The target is an HTH iclR-type domain-containing protein from Chloroflexota.

Target sequence: MSDLPQPPRLLKPSLSTPYHIDYEWWGRVDREWRVYLLSHLCGDHRTSLEAVEAGEMIDWVEEDTGEVRQVDGVQHALITHCAKQPEYLTPHTSLVDAVFRVFLANGNSPLTLNELAERTGRPASTILRTLGGARVYKGLRPISE

Starting minibinder sequence: GSSSARARAERYARENARLAERLIRELARRYGLSRSQLRQVRSRTRRVLQALRARRGGSRRARLSEPQMKFILLPILRRVLASQ

This is the structural model for those sequences.
Amino acid sequence: MSDLPQPPRLLKPSLSTPYHIDYEWWGRVDREWRVYLLSHLCGDHRTSLEAVEAGEMIDWVEEDTGEVRQVDGVQHALITHCAKQPEYLTPHTSLVDAVFRVFLANGNSPLTLNELAERTGRPASTILRTLGGARVYKGLRPISE
Amino acid sequence: GSSSARARAERYARENARLAERLIRELARRYGLSRSQLRQVRSRTRRVLQALRARRGGSRRARLSEPQMKFILLPILRRVLASQ
């Protein structure tokens, strides 16, 4: 166990600060969080998943084996289809949407702002200015130490 | 196997088949499916619904809502459209 003093107030983010989607924080502060989450799916999947409640698992049948298993519909649709489409990330995608979509596609594995710049094709300085302030956009927050 | 659970399973299978057929017709119109493609979608959908029936039987989870049926149909449609 470290005897280090309690850390100071939140440090200013840098280009090497890892970020993620903080779903627990986001779900508490944004009543429209599910609407935003679904907006990242293609139109057909968005329509099919609109009536499915948050956290509800869906029966999936593996066509090749006949196996029935439960899946998270949004995650399954993203990984198997929506994140693979050319319209998923474009130069016209807003910065916040683009970053969010990178995390959706990678299973919410942490990425630094430099890595986000590489993945989105946006300038790292722009990402830092947008995400590094006090305002939290769509739960995009630094990971606490 | 009770006769009541078997009767429910048969009822749910018929309800699922009707719902699937309605949605398949909507998708066929939207995507301009050929007669061959439509036959393939119907055949693959039937196979998937049979697997669900075998696993779920007469339980409430065997009866599919419209959103759940669409979730099943879209990958089938895409496989059929991708195969020429």
């Amino acid at each position: 166990m470290s005897d280090l003093p309690q850390p100071p107030r939140l440090l200013k983010p840098s280009l090497s600060t890892p970020y993620h989607i903080d779903y627990e924080w986001w779900g508490r502060v944004d009543r429209e969080w599910r609407v935003y989450l679904l907006s990242h799916l293609c139109g057909d999947h968005r329509t099919s998943l609109e009536a499915v409640e948050a956290g509800e698992m869906i029966d999936w049948v593996e066509e090749d084996t006949g196996e029935v298993r439960q899946v998270d519909g949004v995650q399954h649709a993203l990984i198997t289809h929506c994140a693979k489409q050319p319209e998923y990330l474009t130069p016209h995608t807003s910065l916040v949407d683009a970053v969010f979509r990178v995390f959706l596609a990678n299973g919410n594995s942490p990425l630094t702002l430099n890595e986000l710049a590489e993945r989105t094709g946006r300038p790292a300085s722009t990402i830092l200015r947008t995400l590094g302030g006090a305002r939290v956009y769509k739960g995009l927050r630094p990971i606490s130490e | 196997g009770s006769s009541s659970a078997r009767a429910r399973a048969e009822r749910y299978a018929r309800e699922n088949a009707r719902l699937a057929e309605r949605l398949i017709r909507e998708l066929a119109r939207r995507y301009g499916l050929s007669r061959s493609q439509l036959r393939q979608v119907r055949s693959r959908t039937r196979r998937v619904l049979q697997a669900l029936r075998a696993r779920r039987g007469g339980s409430r989870r065997a009866r599919l809502s419209e959103p759940q049926m669409k979730f099943i149909l879209l990958p089938i449609l895409r496989r059929v459209l991708a195969s020429q």

All structures and binding effects here are computed predictions, which only experiments could confirm.

## Step 1: R30Y/Y31R/L74F

Q: Is the R30Y/Y31R/L74F variant predicted to be a poorer binder than the starting design?

A: Yes, a poorer binder in the prediction. The original binder residues all meet target Asp44: Arg30 through a salt bridge, Tyr31 through a hydrogen bond and Leu74 through packing. The variant cannot be placed reliably on the target. Disturbing this cluster is a plausible cause, but no single edit can be blamed, and the starting design remains the running best.

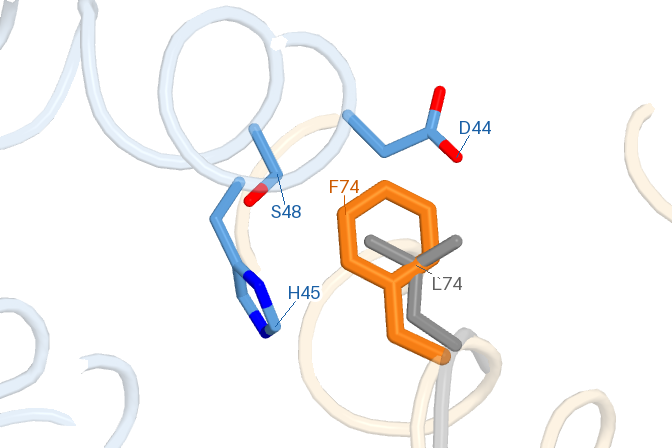
L74F overlaid on the earlier pose, with the old side chain gray, the new one orange, and target Asp44, His45 and Ser48 blue. Throughout, dashed lines are the polar contacts of just the one model drawn; some don't hold up in repeat predictions, and the text doesn't count them.

## Step 2: R47K/A51K/L74A

Q: True or false: R47K/A51K/L74A strengthens predicted binding.

A: False; predicted binding gets weaker, and the edits are dropped. Binder Arg47 only grazes target Glu63, while binder Ala51 rests against target Gly66 and Leu74 against Asp44. The new contacts are uncertain. Lysine may crowd position 51, or alanine may leave a gap at 74.

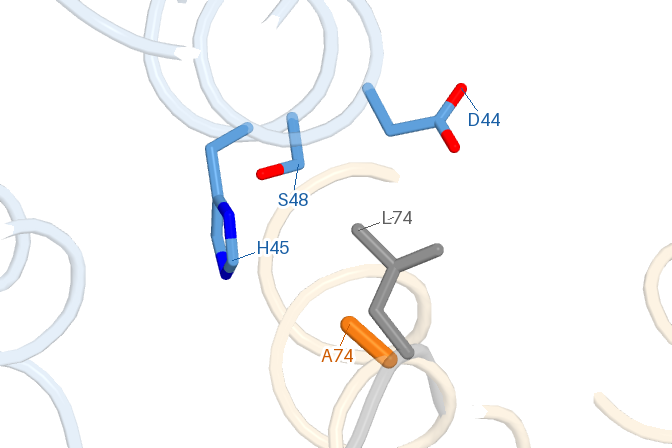
L74A overlaid on the earlier pose, near target Asp44, His45 and Ser48.

## Step 3: Q68H

Q: Is Q68H expected to make this a weaker binder?

A: No, a stronger one is predicted. Gln68, in the binder's third helix, hardly reaches target Glu56. His68 lies against target Ile58 and Asp59 and hydrogen bonds to the Asp59 backbone. Its ring probably helps by combining a flat packing surface with a polar nitrogen. Q68H is carried forward.

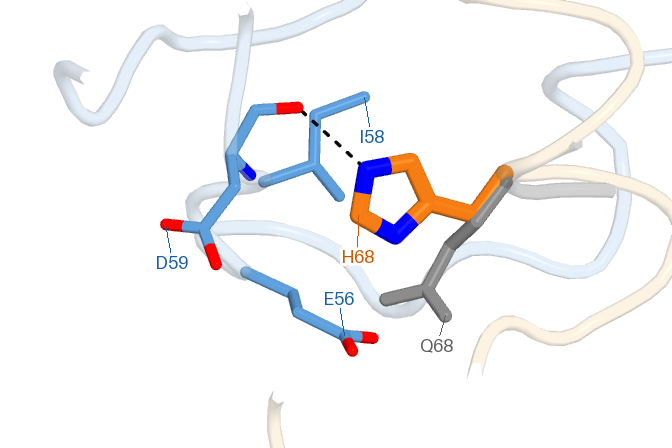
Q68H with target Glu56, Ile58 and Asp59.

## Step 4: L74Q

Q: Does the L74Q variant retain less predicted affinity than the running best?

A: Yes, it is computed to retain less. Binder Leu74 sits against target Asp44 and His45, and with glutamine no dependable complex emerges. Although those neighbors are polar, leucine may cover their carbon surfaces better than an amide can. Leu74 stays.

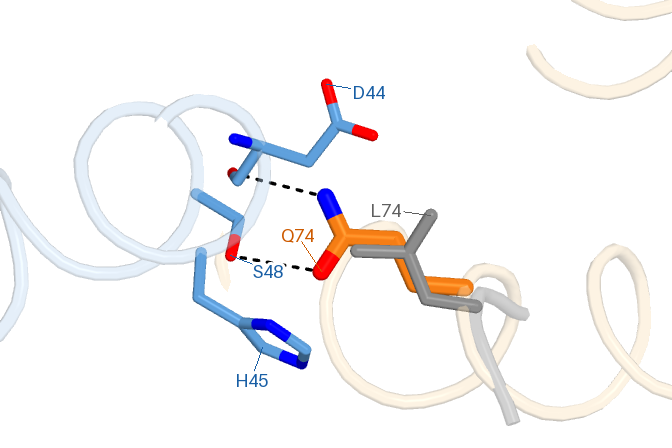
L74Q with target Asp44, His45 and Ser48.

## Step 5: R44Y/A51M/H68Y

Q: Is the R44Y/A51M/H68Y variant predicted to hold the target more tightly?

A: Seemingly not; its modelled grip loosens greatly. In the running best, binder Arg44 forms a salt bridge with target Glu63, binder Ala51 skims Val61, Gly66 and Val68, and binder His68 bonds to the Asp59 backbone. The variant's position is unresolved, so lost charge and added bulk are both possible causes. None of these edits is kept.

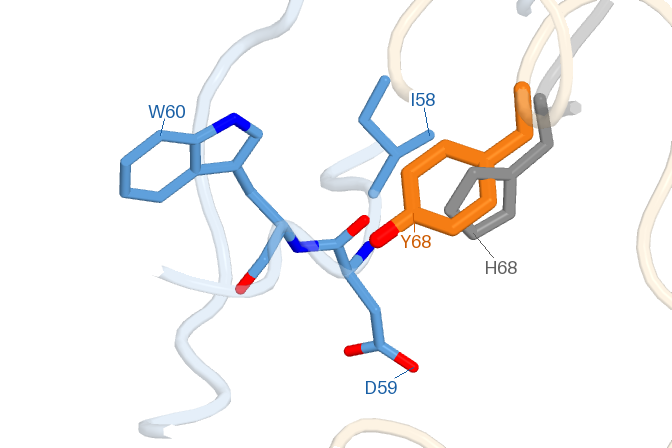
H68Y overlaid on the earlier pose, near target Ile58, Asp59 and Trp60.

## Step 6: R44Y

Q: Is the R44Y variant predicted to be a poorer binder than the running best?

A: Yes, a far poorer one by prediction, so Arg44 stays. From the binder's second helix, it both touches target Glu63 and pairs with its charge. Neutral tyrosine cannot form that salt bridge, which may be why no convincing complex appears. This edit alone can produce a loss like that of step 5, though that does not clear the other two.

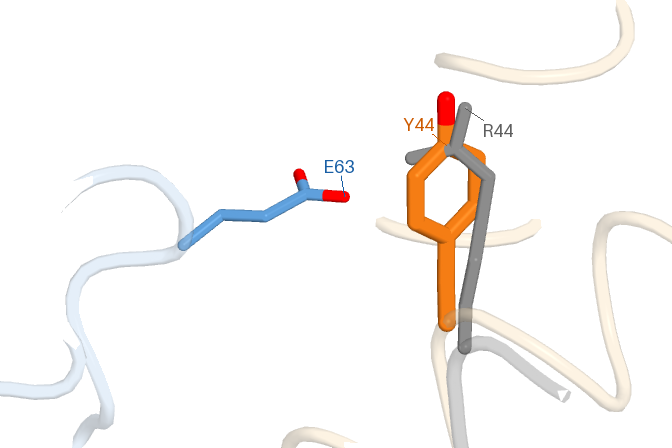
R44Y with target Glu63.

## Step 7: F71A

Q: True or false: F71A strengthens predicted binding.

A: False; computed binding gets much weaker. Binder Phe71, in the third helix, nestles among target Leu49, Ile58, Trp60, Val71, Gly73 and His76. The variant has no trustworthy placement, but a methyl group would presumably leave this largely nonpolar pocket unfilled. The edit is discarded.

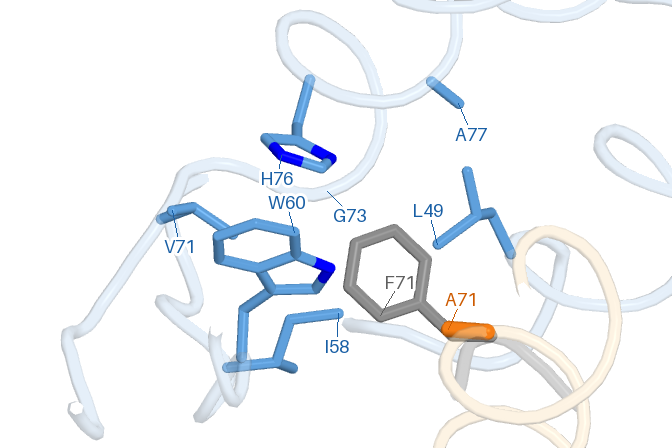
F71A overlaid on the earlier pose, among target residues including Leu49, Ile58, Trp60 and His76.

## Step 8: R56K/F71Q/R78M

Q: Is R56K/F71Q/R78M expected to make this a weaker binder?

A: Yes, much weaker in the model, and the running best stands. The edits alter binder Arg56, which pairs with target Asp59, Phe71 in the pocket, and Arg78, which hydrogen bonds to target His45 and His81. The replacement contacts are unknown. Burying polar glutamine is probably costly, but its share cannot be separated.

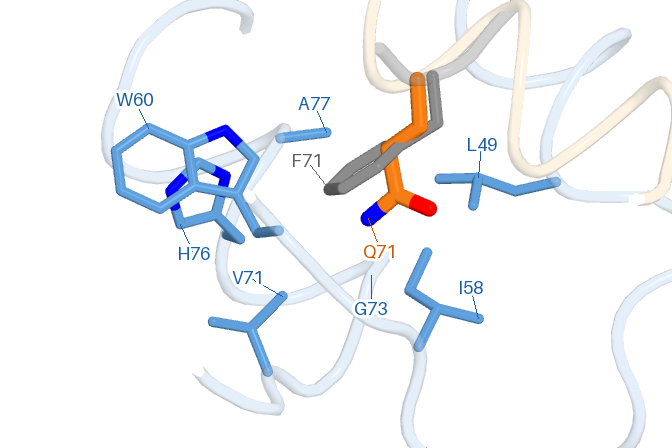
F71Q overlaid on the earlier pose, among target residues including Leu49, Ile58 and Trp60.

## Step 9: Y31M/F71R/I76V

Q: Does the Y31M/F71R/I76V variant retain less predicted affinity than the running best?

A: Yes, it is predicted to retain far less and is set aside. Methionine lacks the hydroxyl that binder Tyr31 offers target Asp44, and arginine would bring a charge into Phe71's pocket. Binder Ile76 only brushes target Glu63. With no clear bound arrangement, the first two edits are likelier suspects on chemical grounds alone.

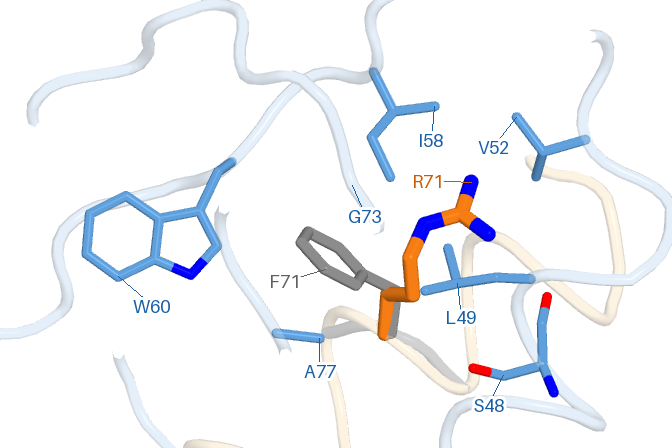
F71R overlaid on the earlier pose, among target residues including Leu49, Val52, Ile58 and Trp60.

## Step 10: L52H

Q: Is the L52H variant predicted to hold the target more tightly?

A: Seemingly not; its computed grip loosens sharply. Binder Leu52, in the second helix, leans on Asp59 in a target strand. Histidine might look like a partner for that acid, yet the model settles on no firm arrangement. Its rigid, polar ring may fit poorly where binder Arg56 and Arg61 already serve the charge. Leu52 stays.

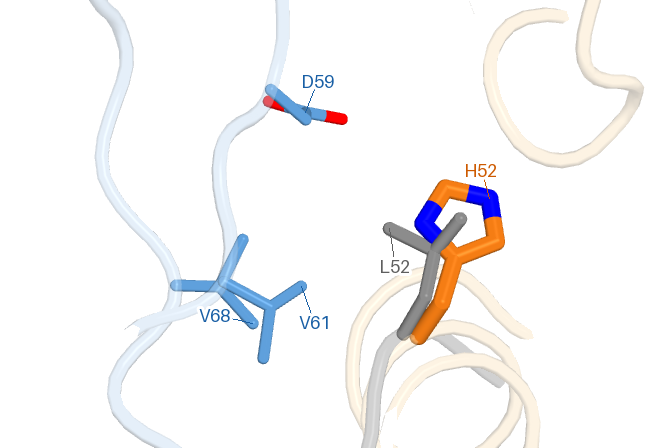
L52H overlaid on the earlier pose, near target Asp59, Val61 and Val68.

## Step 11: R61Y

Q: Is the R61Y variant predicted to be a poorer binder than the running best?

A: Yes, a poorer binder is predicted. Arg61 reaches from a binder loop to form a salt bridge with target Asp59. Where tyrosine would sit is unclear, but the missing positive charge is a reasonable explanation. Arg61 is retained.

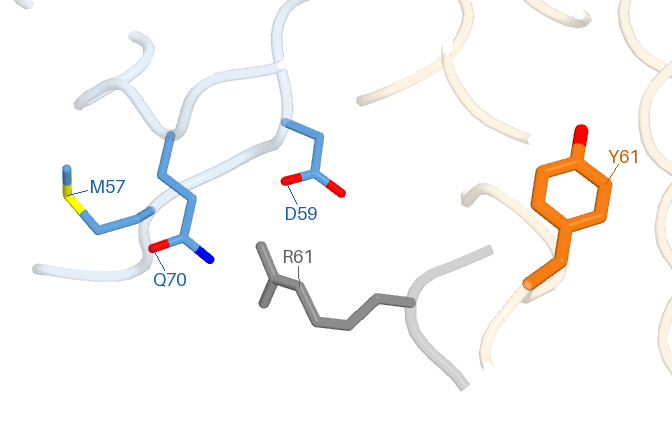
R61Y overlaid on the earlier pose, near target Met57, Asp59 and Gln70.

## Step 12: F71S/L74V/R79K

Q: True or false: F71S/L74V/R79K strengthens predicted binding.

A: False; modelled binding gets far weaker, and nothing is kept. Serine is small and polar for Phe71's pocket, valine has less reach than Leu74, and lysine may shift binder Arg79's salt bridges to target Glu63 and Asp64. Any of these could contribute, and the variant's geometry is too uncertain to decide.

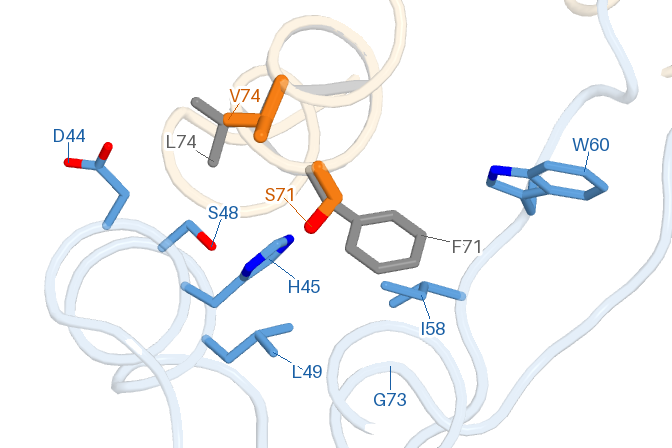
F71S/L74V overlaid on the earlier pose, near target residues including Asp44, His45, Ile58 and Trp60.

## Step 13: R61N/K70N/L74I

Q: Is R61N/K70N/L74I expected to make this a weaker binder?

A: Yes, a far weaker one is expected. The edits remove binder Arg61's charge beside target Asp59, shorten binder Lys70 where it meets target Ser48, and reshape Leu74 against Asp44 and His45. No reliable complex results. The lost salt bridge echoes step 11, though the other edits may matter too. The running best is unchanged.

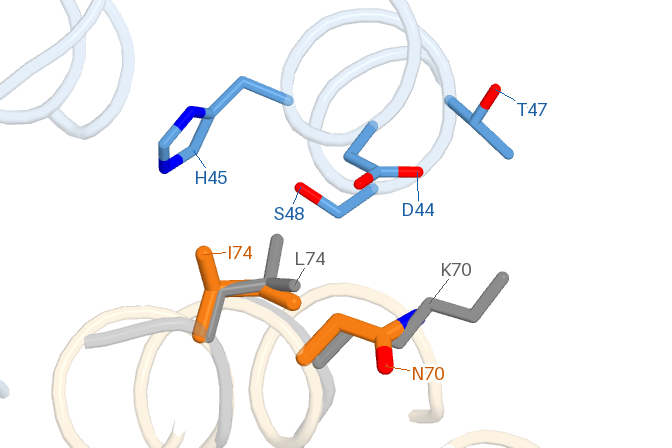
K70N/L74I overlaid on the earlier pose, near target Asp44, His45, Thr47 and Ser48.

## Step 14: P67Y

Q: Does the P67Y variant retain less predicted affinity than the running best?

A: Yes, it is computed to retain far less. Binder Pro67, near the start of the third helix, fits against target Ala51. Tyrosine's contacts cannot be established; its large ring may crowd the site, or the helix may depend on proline's rigidity. Pro67 stays.

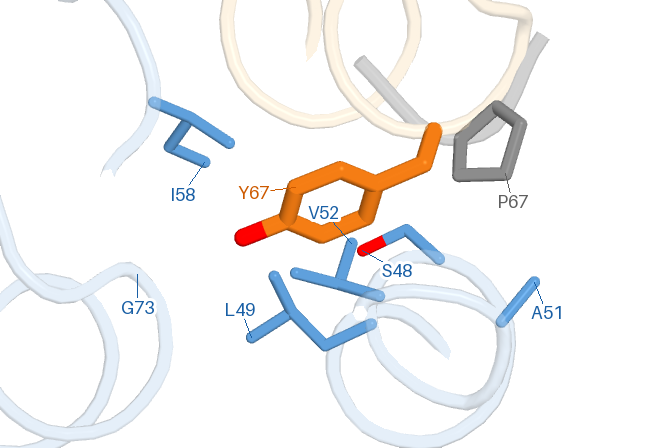
P67Y overlaid on the earlier pose, near target residues including Ser48, Ala51 and Val52.

## Step 15: S43A/F71I/L81I

Q: Is the S43A/F71I/L81I variant predicted to hold the target more tightly?

A: Seemingly yes, and the predicted gain is large. Binder Ile71 keeps phenylalanine's contacts with target Ile58, Trp60 and Gly73, and trades Leu49, Val71 and His76 for His45 and Ala77. Elsewhere, binder Tyr31, Val48 and Pro67 gain packing against target Asp44, Glu63 and Ser48 respectively, while binder Arg78 loses its hold on target His45 and His81.

A more compact hydrophobic side chain may let the binder settle closer while still filling the pocket. Binder positions 43 and 81 make no lasting target contact before or after, but they could affect the fold, so F71I cannot take sole credit. All three edits are carried forward.

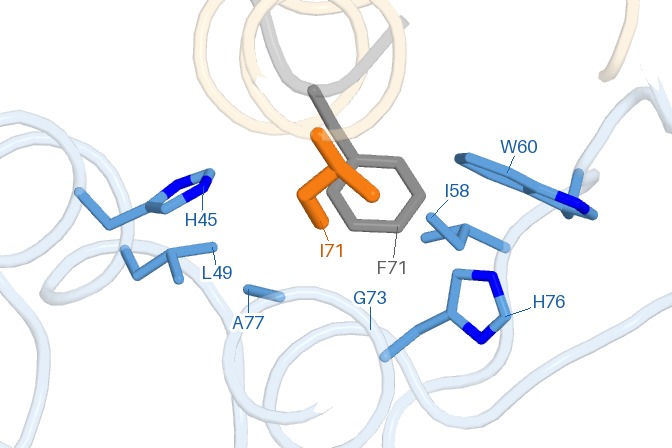
F71I with target His45, Leu49, Ile58, Trp60, Gly73, His76 and Ala77.

## Step 16: R78D

Q: Is the R78D variant predicted to be a poorer binder than the running best?

A: No, it is predicted to be a better binder. After step 15, binder Arg78 lies against target Lys84, placing like charges together. Asp78 instead hydrogen bonds to target His81 and probably relieves that repulsion. R78D is kept.

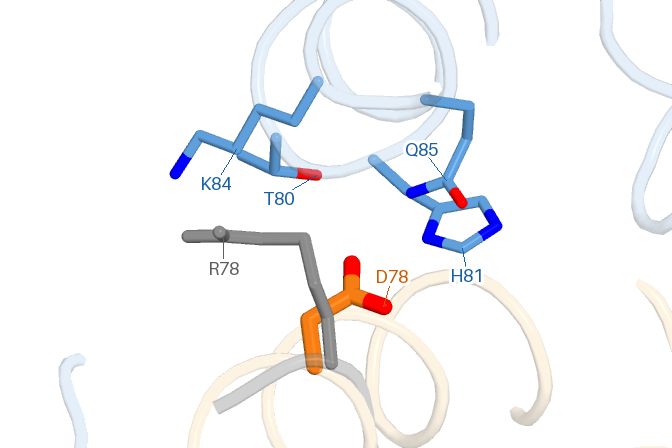
R78D with target Thr80, His81, Lys84 and Gln85.

## What the predictions favor

The best design overall carries S43A/Q68H/F71I/R78D/L81I and is predicted to bind far better than the start.

Final sequence: GSSSARARAERYARENARLAERLIRELARRYGLSRSQLRQVRARTRRVLQALRARRGGSRRARLSEPHMKIILLPILDRVIASQ

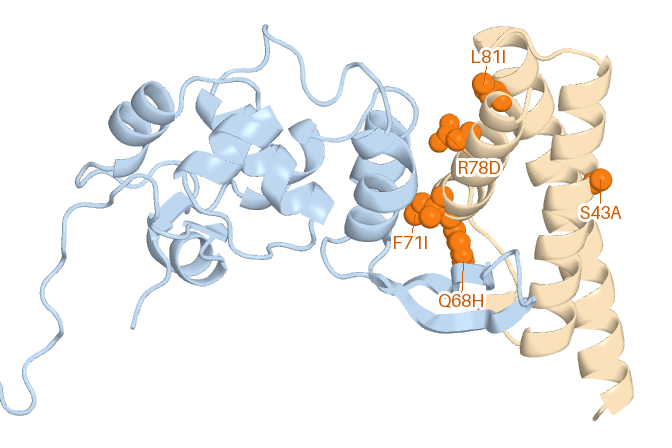
The final complex, with the target pale blue, the binder pale orange and the side chains changed by S43A/Q68H/F71I/R78D/L81I as orange spheres.

The predictions favor a substantial hydrophobic side chain at binder position 71, facing target Ile58 and Trp60. The best design has isoleucine there, while every variant with a small, polar or charged replacement fares much worse. Along the same helix, they favor proline at 67, histidine at 68 to reach the target backbone, and leucine at 74. In the design containing Ile71, aspartate suits position 78 better than arginine, given target His81 and Lys84 nearby.

Around this core, the predicted interface meets the target's acids with positive charges and hydrogen bonds: binder Arg30 and Tyr31 at Asp44, Arg56 and Arg61 at Asp59, and Arg44 and Arg79 at Glu63. Of these, only Arg44 and Arg61 are tested alone. The predictions argue against giving up either charge, putting polar side chains in place of binder Leu52 or Leu74, adding a bulky ring at 67, or leaving the pocket at 71 unfilled.